The binder covered a surface of MacB, a macrolide export ATP-binding/permease protein from Methanococcus, where polar and nonpolar loop residues lie between helices bearing charged side chains and exposed leucines. The starting design was a helical minibinder of 70 residues.

Target sequence: MILIETKNVIKTYGVGEAKSNVLKGVNLKIEEGEFVMIMGPSGCGKSTLMNVLGLLDVPSKGDVYIKGKKTTKMNENERAVFRRKISGFIFQQFHLIGTLTALGNVELPMTLDGKEETFRQKRAKELLNIVGLSERENYKPSQLSGGQQQRVAIARSLSNNPKLLFADEPTGNLDSKSGKQVMEILENLHHEGMTIVMVTHDNYMIKYATKVIRMKDGEILEIDKVKDGEVVETEVVKKEA

Starting binder sequence: MDLDKIAKFNREEFVKFLREIKQESKEEAKKNGLDVEKSVRQLFFILEDQFSTFLEKYGKKEVFEEVKNE

Predicted structure:
């Protein structure tokens, strides 16, 4: 079942001589249950593509469909509601609120939605357990390692039971041991049916993928199908000149 | 800080809270060698999603946008 589809997505920033075509007509399909890596050199548009796929940004031209619904017709409020309902986001920087505990960081959205205290605390504790931090729920970010902080951020991203996770360089600030722990959590979520879209420059991450989208200069060049850490099929989308 | 207290902030308290979080994000991005503007943009995206219902129901969207764009 197709979860995300783009049709000729173009993204342009700036005006006049400062104008930059960051995405130059992107067509792709992401199916439910895939673990997709978007890869390419610095400045190729991979983070911009993730932002457009995740409804953090609106394409300049073209369309994005999520679960068959055209999202480019949505106003900003509709997009925010839909985005919050279906997806969670993980960034390279953890974006935790330093004055709140790990539990508080995970619980805050439910608190502001007016959820009853017993319900939101139970849910937040369940989420911290999923990321292996039950024993650290009362720690503030300053008391957590970078890897533990990223695991809190993952727990926070799961609060609305998303079907889809976006991860932008999620291990980029972590040592190799902590990065492996983060990736094992994401791998487990994927095996339980989560669709994951990750931006990375690290070829080692291909071992976790089911699909690799290779970009250059705002375009998709190739789409690799990956099985058991090995590329088993390559679709050449655009031949380099 | 008590989560129920954040839900009851008046306009000035909410602005101060947002400015403190924004400044913390800038300092952490600098410490880690990350793009400060990108990091702040990501922070405010997360906060906007987390606070969406709250901002709408309690009329705090304008101050949120002001601090975001400072």
């Amino acid at each position: 079942m197709i979860l995300i589809e783009t049709k000729n997505v173009i993204k342009t920033y700036g005006v006049g001589e400062a104008k930059s075509n960051v995405l130059k007509g992107v067509n792709l399909k992401i199916e439910e249950g895939e673990f997709v890596m978007i890869m390419g050199p610095s400045g190729c548009g991979k983070s911009t593509l993730m932002n457009v796929l995740g409804l953090l940004d609106v394409p300049s031209k073209g369309d994005v469909y999520i679960k068959g619904k055209k999202t480019t017709k949505m106003n900003e409020n509709e997009r925010a509601v839909f985005r919050r309902k279906i997806s969670g986001f993980i960034f390279q920087q953890f974006h935790l609120i330093g004055t709140l505990t790990a539990l508080g960081n995970v619980e805050l959205p439910m608190t502001l939605d007016g959820k009853e205290e017993t319900f939101r605390q139970k849910r937040a504790k369940e989420l911290l357990n999923i990321v292996g931090l039950s024993e650290r729920e009362n720690y503030k970010p300053s008391q957590l390692s970078g890897g533990q902080q990223q695991r809190v951020a993952i727990a926070r991203s799961l609060s609305n039971n998303p079907k889809l996770l976006f991860a932008d360089e999620p291990t980029g600030n972590l040592d190799s041991k902590s990065g492996k722990q983060v990736m094992e959590i994401l791998e487990n979520l994927h095996h339980e049916g989560m669709t994951i879209v990750m931006v990375t420059h690290d070829n080692y991450m291909i071992k976790y993928a089911t699909k690799v989208i290779r970009m250059k200069d705002g375009e998709i060049l190739e789409i690799d199908k990956v099985k058991d850490g090995e590329v088993v099929e390559t679709e050449v989308v655009k031949k380099e000149a | 800080m008590d989560l129920d207290k954040i839900a009851k902030f008046n306009r000035e308290e909410f602005v101060k809270f947002l400015r403190e979080i924004k400044q913390e994000s800038k300092e952490e991005a600098k410490k880690n060698g990350l793009d400060v503007e990108k990091s702040v943009r990501q922070l405010f995206f997360i906060l906007e999603d987390q606070f969406s219902t709250f901002l709408e129901k309690y009329g705090k969207k304008e101050v949120f946008e002001e601090v975001k764009n400072e």

All structures and outcomes were computed, with each effect judged by a predicted interface score and none confirmed by experiment. Each trial altered the working design, the best obtained up to that point, and was compared with it. Substitutions always refer to the binder.

## Trial 1: S25→H and F45→Y

S25→H with F45→Y was predicted to be tolerated. In helix 2, H25 kept its backbone hydrogen bond to target Q93 and also reached H95 and the L96 backbone. In helix 3, F45 had rested against target L56, R83, F89 and F91, whereas the more polar tyrosine retained only L56. Gains and losses may have cancelled, and neither substitution was kept.

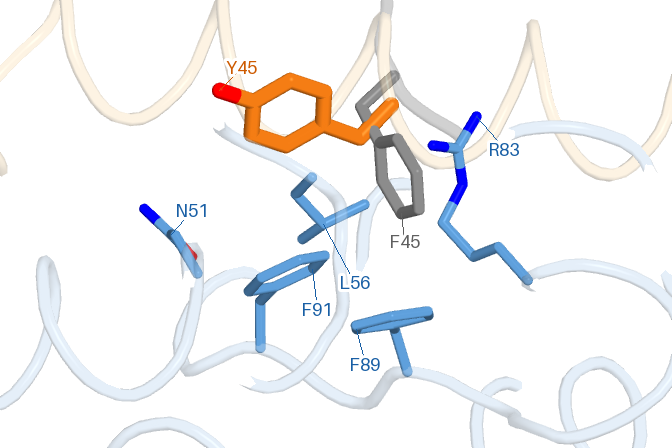
F45→Y near target L56, R83, F89 and F91, with the old side chain gray, the new one orange and target residues blue. In every panel, a dashed line is a polar contact in that particular model; the description keeps to bonds found in a majority of the models.

## Trial 2: I21→Q

I21→Q was predicted to be advantageous and entered the working design. The helix 2 isoleucine had lain against target I97, while glutamine only grazed L96 and I97, so local contacts did not explain the gain. A salt bridge appearing between binder E48 and target R83 may have contributed.

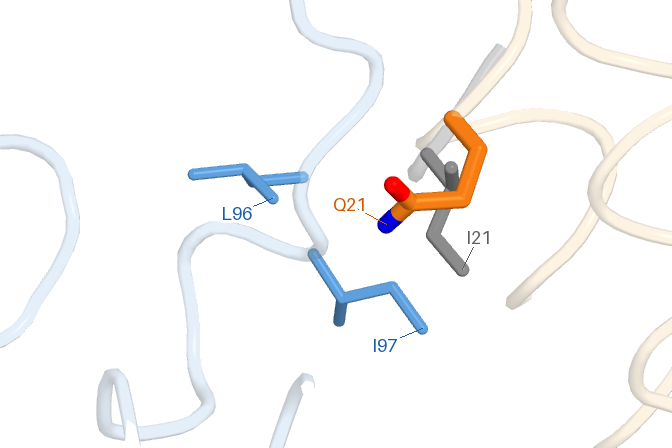
I21→Q beside target L96 and I97.

## Trial 3: L43→R

L43→R left the score essentially unchanged and was not adopted. Arginine preserved this helix 3 position's packing against target H95 and added a hydrogen bond to it. Its long aliphatic stem probably stood in for leucine.

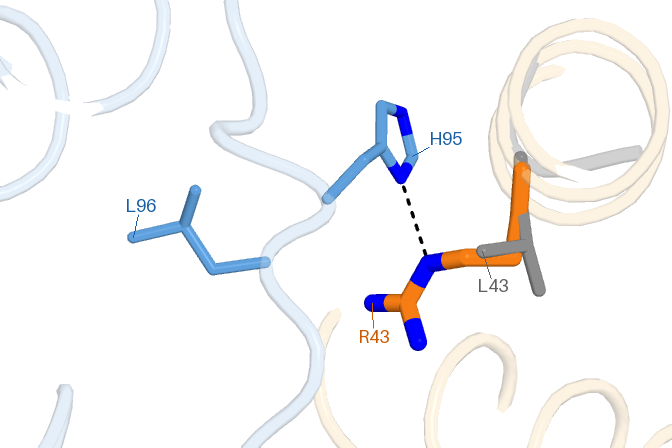
L43→R beside target H95 and L96.

## Trial 4: E56→V

E56→V was predicted to be neutral and was set aside. Neither side chain at this helix 3 position touched the target consistently, which probably explains why removing the charge mattered so little.

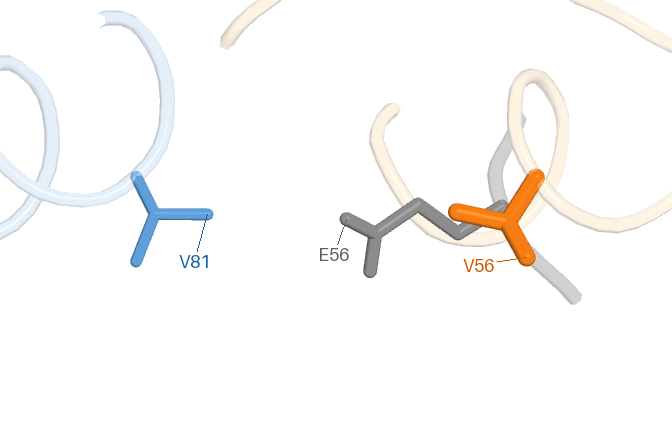
E56→V with target V81.

## Trial 5: D49→F and F51→L

D49→F with F51→L was predicted to diminish binding, and both were dropped. In helix 3, F49 kept the aspartate's contact with target R84 and added F89, while L51 touched L108 as well as the original L112. The salt bridge from binder E48 to target R83 disappeared. Removing an acid beside the target's arginines may have been costly, although the two substitutions were not tested separately.

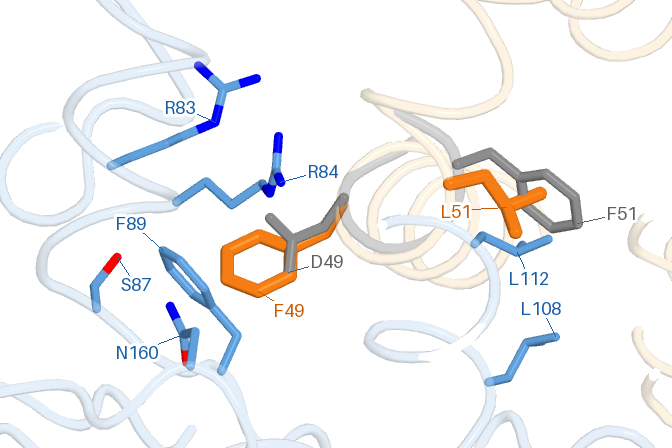
D49→F and F51→L near target R83, R84, F89, L108 and L112.

## Trial 6: K38→R and E65→D

K38→R with E65→D was neither superior nor inferior by the score. In helix 3, arginine reproduced the lysine's hydrogen bond to target S47 and salt bridge with D168, suggesting that either base could serve. In helix 4, the shorter D65 no longer approached the similarly charged target E76. The working design stayed as it was.

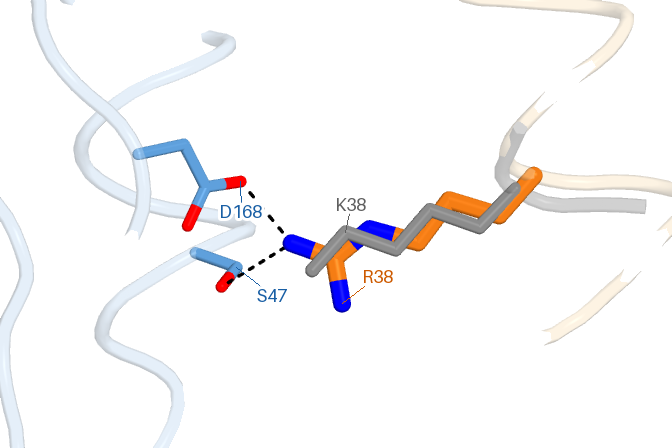
K38→R beside target S47 and D168.

## Trial 7: Q42→E and F45→W

Q42→E with F45→W was predicted to boost binding, and both helix 3 substitutions were carried forward. E42 retained the glutamine's contacts with target F91 and H95, including the hydrogen bond to H95, though it brought a negative charge near D168. W45 gave up target R83, F89 and F91, stayed against L56, reached N51 and hydrogen-bonded to the L56 backbone. Binder D49 also formed a salt bridge with target R83.

The indole offers both a broad face and a hydrogen-bond donor, a plausible advantage over phenylalanine and over the tyrosine of trial 1, which made no such bond. Neither substitution was isolated, however, so the gain belonged to the pair.

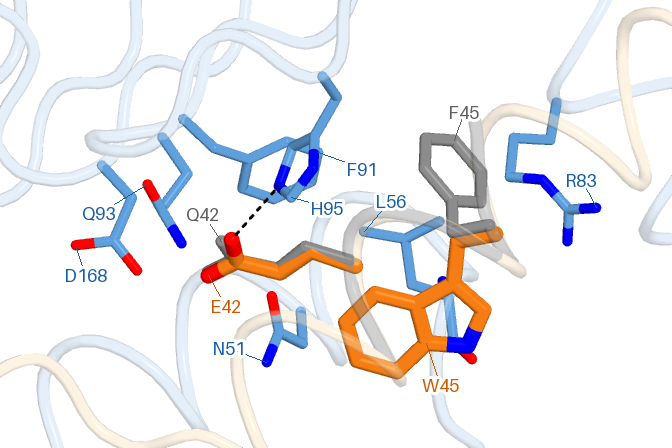
Q42→E and F45→W near target N51, L56, F91, H95 and D168.

## Trial 8: L3→P

L3→P was predicted to be tolerated but was not retained. In helix 1, proline kept the leucine's contacts with target G104, E107 and L108 and exchanged L100 for T111. Binder M1 took over L100, perhaps compensating, and proline is generally accommodated well at the start of a helix.

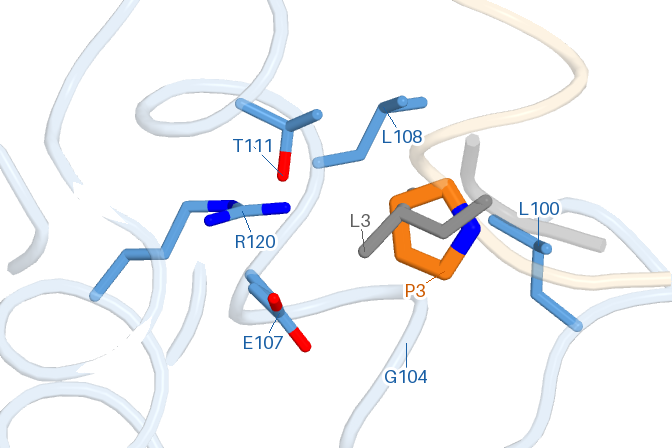
L3→P near target L100, G104, E107, L108 and T111.

## Trial 9: S39→Q and L43→M

S39→Q with L43→M was inferior by the score and was discarded. In helix 3, Q39 still touched target Q93 but lacked the serine's hydrogen bond, while M43 remained against H95. Binder K38 lost its bond to target S47, and I46 its contact with H95. The longer glutamine may have disturbed the local fit, but methionine's share was unresolved.

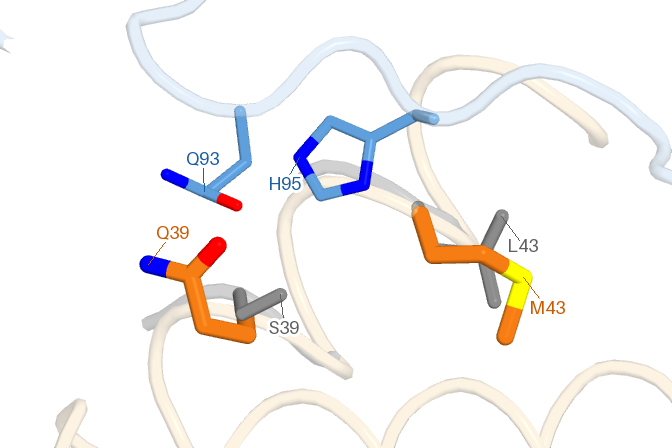
S39→Q and L43→M beside target Q93 and H95.

## Trial 10: A29→Q

A29→Q was predicted to be damaging and was rejected. The helix 2 alanine had only brushed target Q93, whereas glutamine pressed against it and formed a hydrogen bond. In exchange, binder L34 and S39 lost their packing with Q93, and K38 its bond to target S47. The added bulk may have shifted the neighbouring residues at a cost that the new bond did not repay.

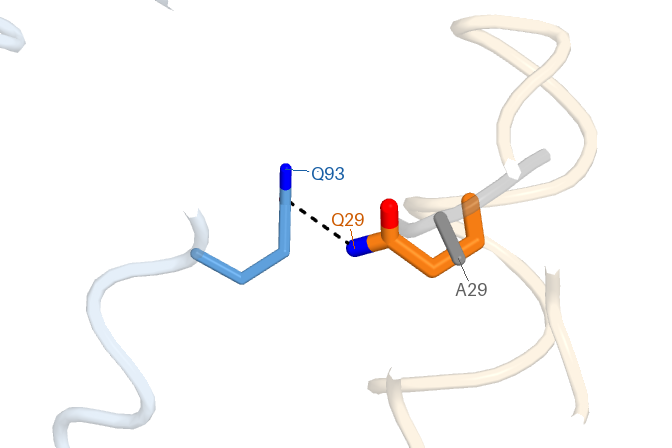
A29→Q beside target Q93.

## Trial 11: E48→R

E48→R made no appreciable difference to the score and was not kept. The charge reversal in helix 3 turned an unfavourable approach to target E76 into a salt bridge, but placed a positive charge near R83. Between these opposite charges, it probably traded one repulsion for another.

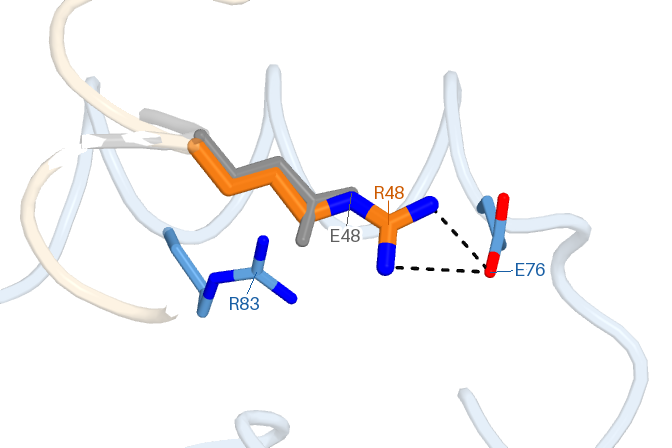
E48→R with target E76 and R83.

## Trial 12: F17→M and E24→R

F17→M with E24→R was predicted to diminish binding sharply, and the working design stood. In helix 2, F17 had covered target I97, but methionine made no lasting contact. R24 hydrogen-bonded to the target's L96 backbone, where glutamate had merely skimmed G98. Loss of the aromatic contact was a plausible cause, though the arginine could also have contributed.

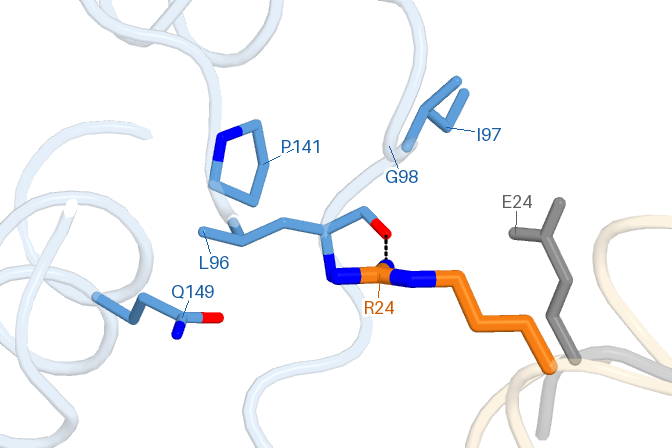
E24→R near target L96, I97 and G98.

## Trial 13: L3→W and E28→N

L3→W with E28→N was far inferior by the score and was abandoned. W3 left the leucine's site on target L100, G104, E107 and L108 and lay against T111 and R120 instead. Position 28 in helix 2 had only marginal contact with target Q93 before and after. The contacts suggested that tryptophan was too large for the site, although an effect of N28 was not excluded.

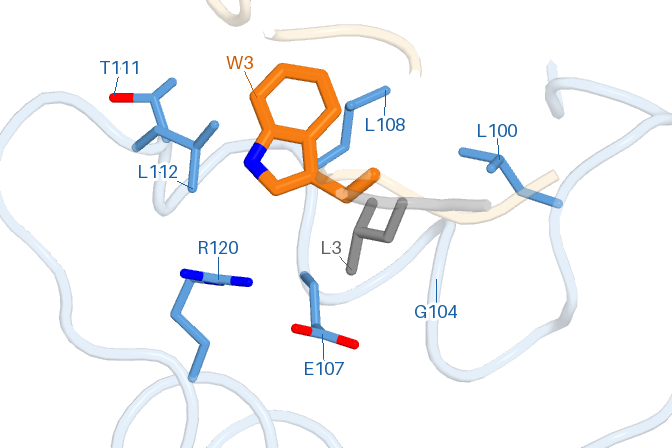
L3→W near target L100, G104, E107, L108, T111 and R120.

## Trial 14: L3→Y and L43→I

L3→Y with L43→I was predicted to be damaging, and neither was adopted. Y3 kept target L100, G104 and E107, exchanged L108 for T111, and hydrogen-bonded to E107, R120 and Q121. I43 stayed against target H95. Leucine and proline at position 3 had both reached L108 and neither aromatic residue did, hinting that this contact mattered more than added hydrogen bonds. The branched isoleucine may also have been responsible.

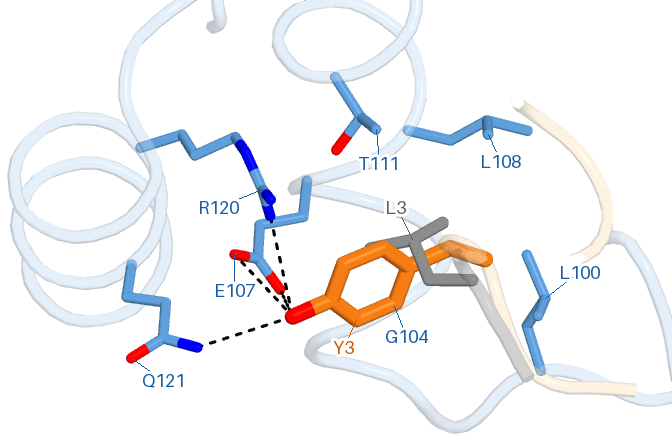
L3→Y near target L100, E107, L108, T111, R120 and Q121.

## Trial 15: L34→S

L34→S was predicted to be tolerated, leaving the working design unchanged. In the loop between helices 2 and 3, serine replaced the leucine's packing against target Q93 with a hydrogen bond, apparently an even exchange beside this polar residue.

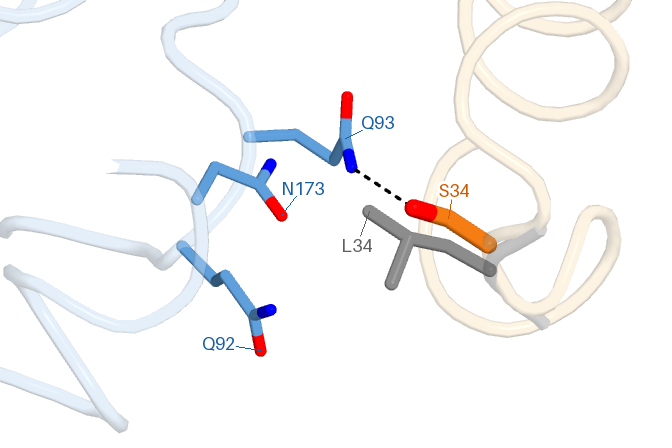
L34→S near target Q92, Q93 and N173.

## The final design

The best design carried I21→Q, Q42→E and F45→W. It was far superior to the start by the score, and its interface was predicted with confidence. In this model, binder Q21 did rest against target I97.

Final binder sequence: MDLDKIAKFNREEFVKFLREQKQESKEEAKKNGLDVEKSVRELFWILEDQFSTFLEKYGKKEVFEEVKNE

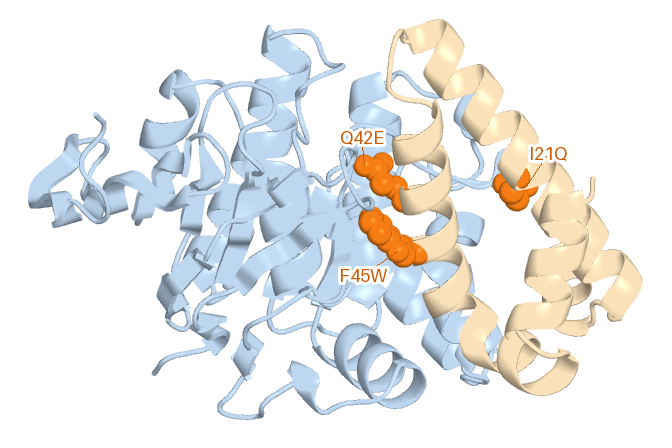
The whole final complex, with the target pale blue, the binder pale orange and side chains that differ from the start as orange spheres.

## What the predictions favor

Helix 3 carried most of the modelled interface. The predictions favored binder W45 against target N51 and L56, together with E42 at F91 and H95. Around them, the best design had a base at position 38 for target D168 and S47, a small hydrogen-bonding S39 for Q93, an acidic D49 for R83, and nonpolar I46, F51 and F54 for F91, L108 and L112. On the other helices, the predictions favored a compact nonpolar residue at position 3 reaching target L108, and F17 and Q21 beside I97.

Binder positions 34, 43, 48 and 56 each accepted a very different side chain without benefit. The changes to avoid were glutamine in place of A29 and, less certainly because they came in pairs, large aromatics at position 3, a longer residue at 39, and loss of F17 or D49. An added hydrogen bond or salt bridge alone was no assurance of stronger predicted binding.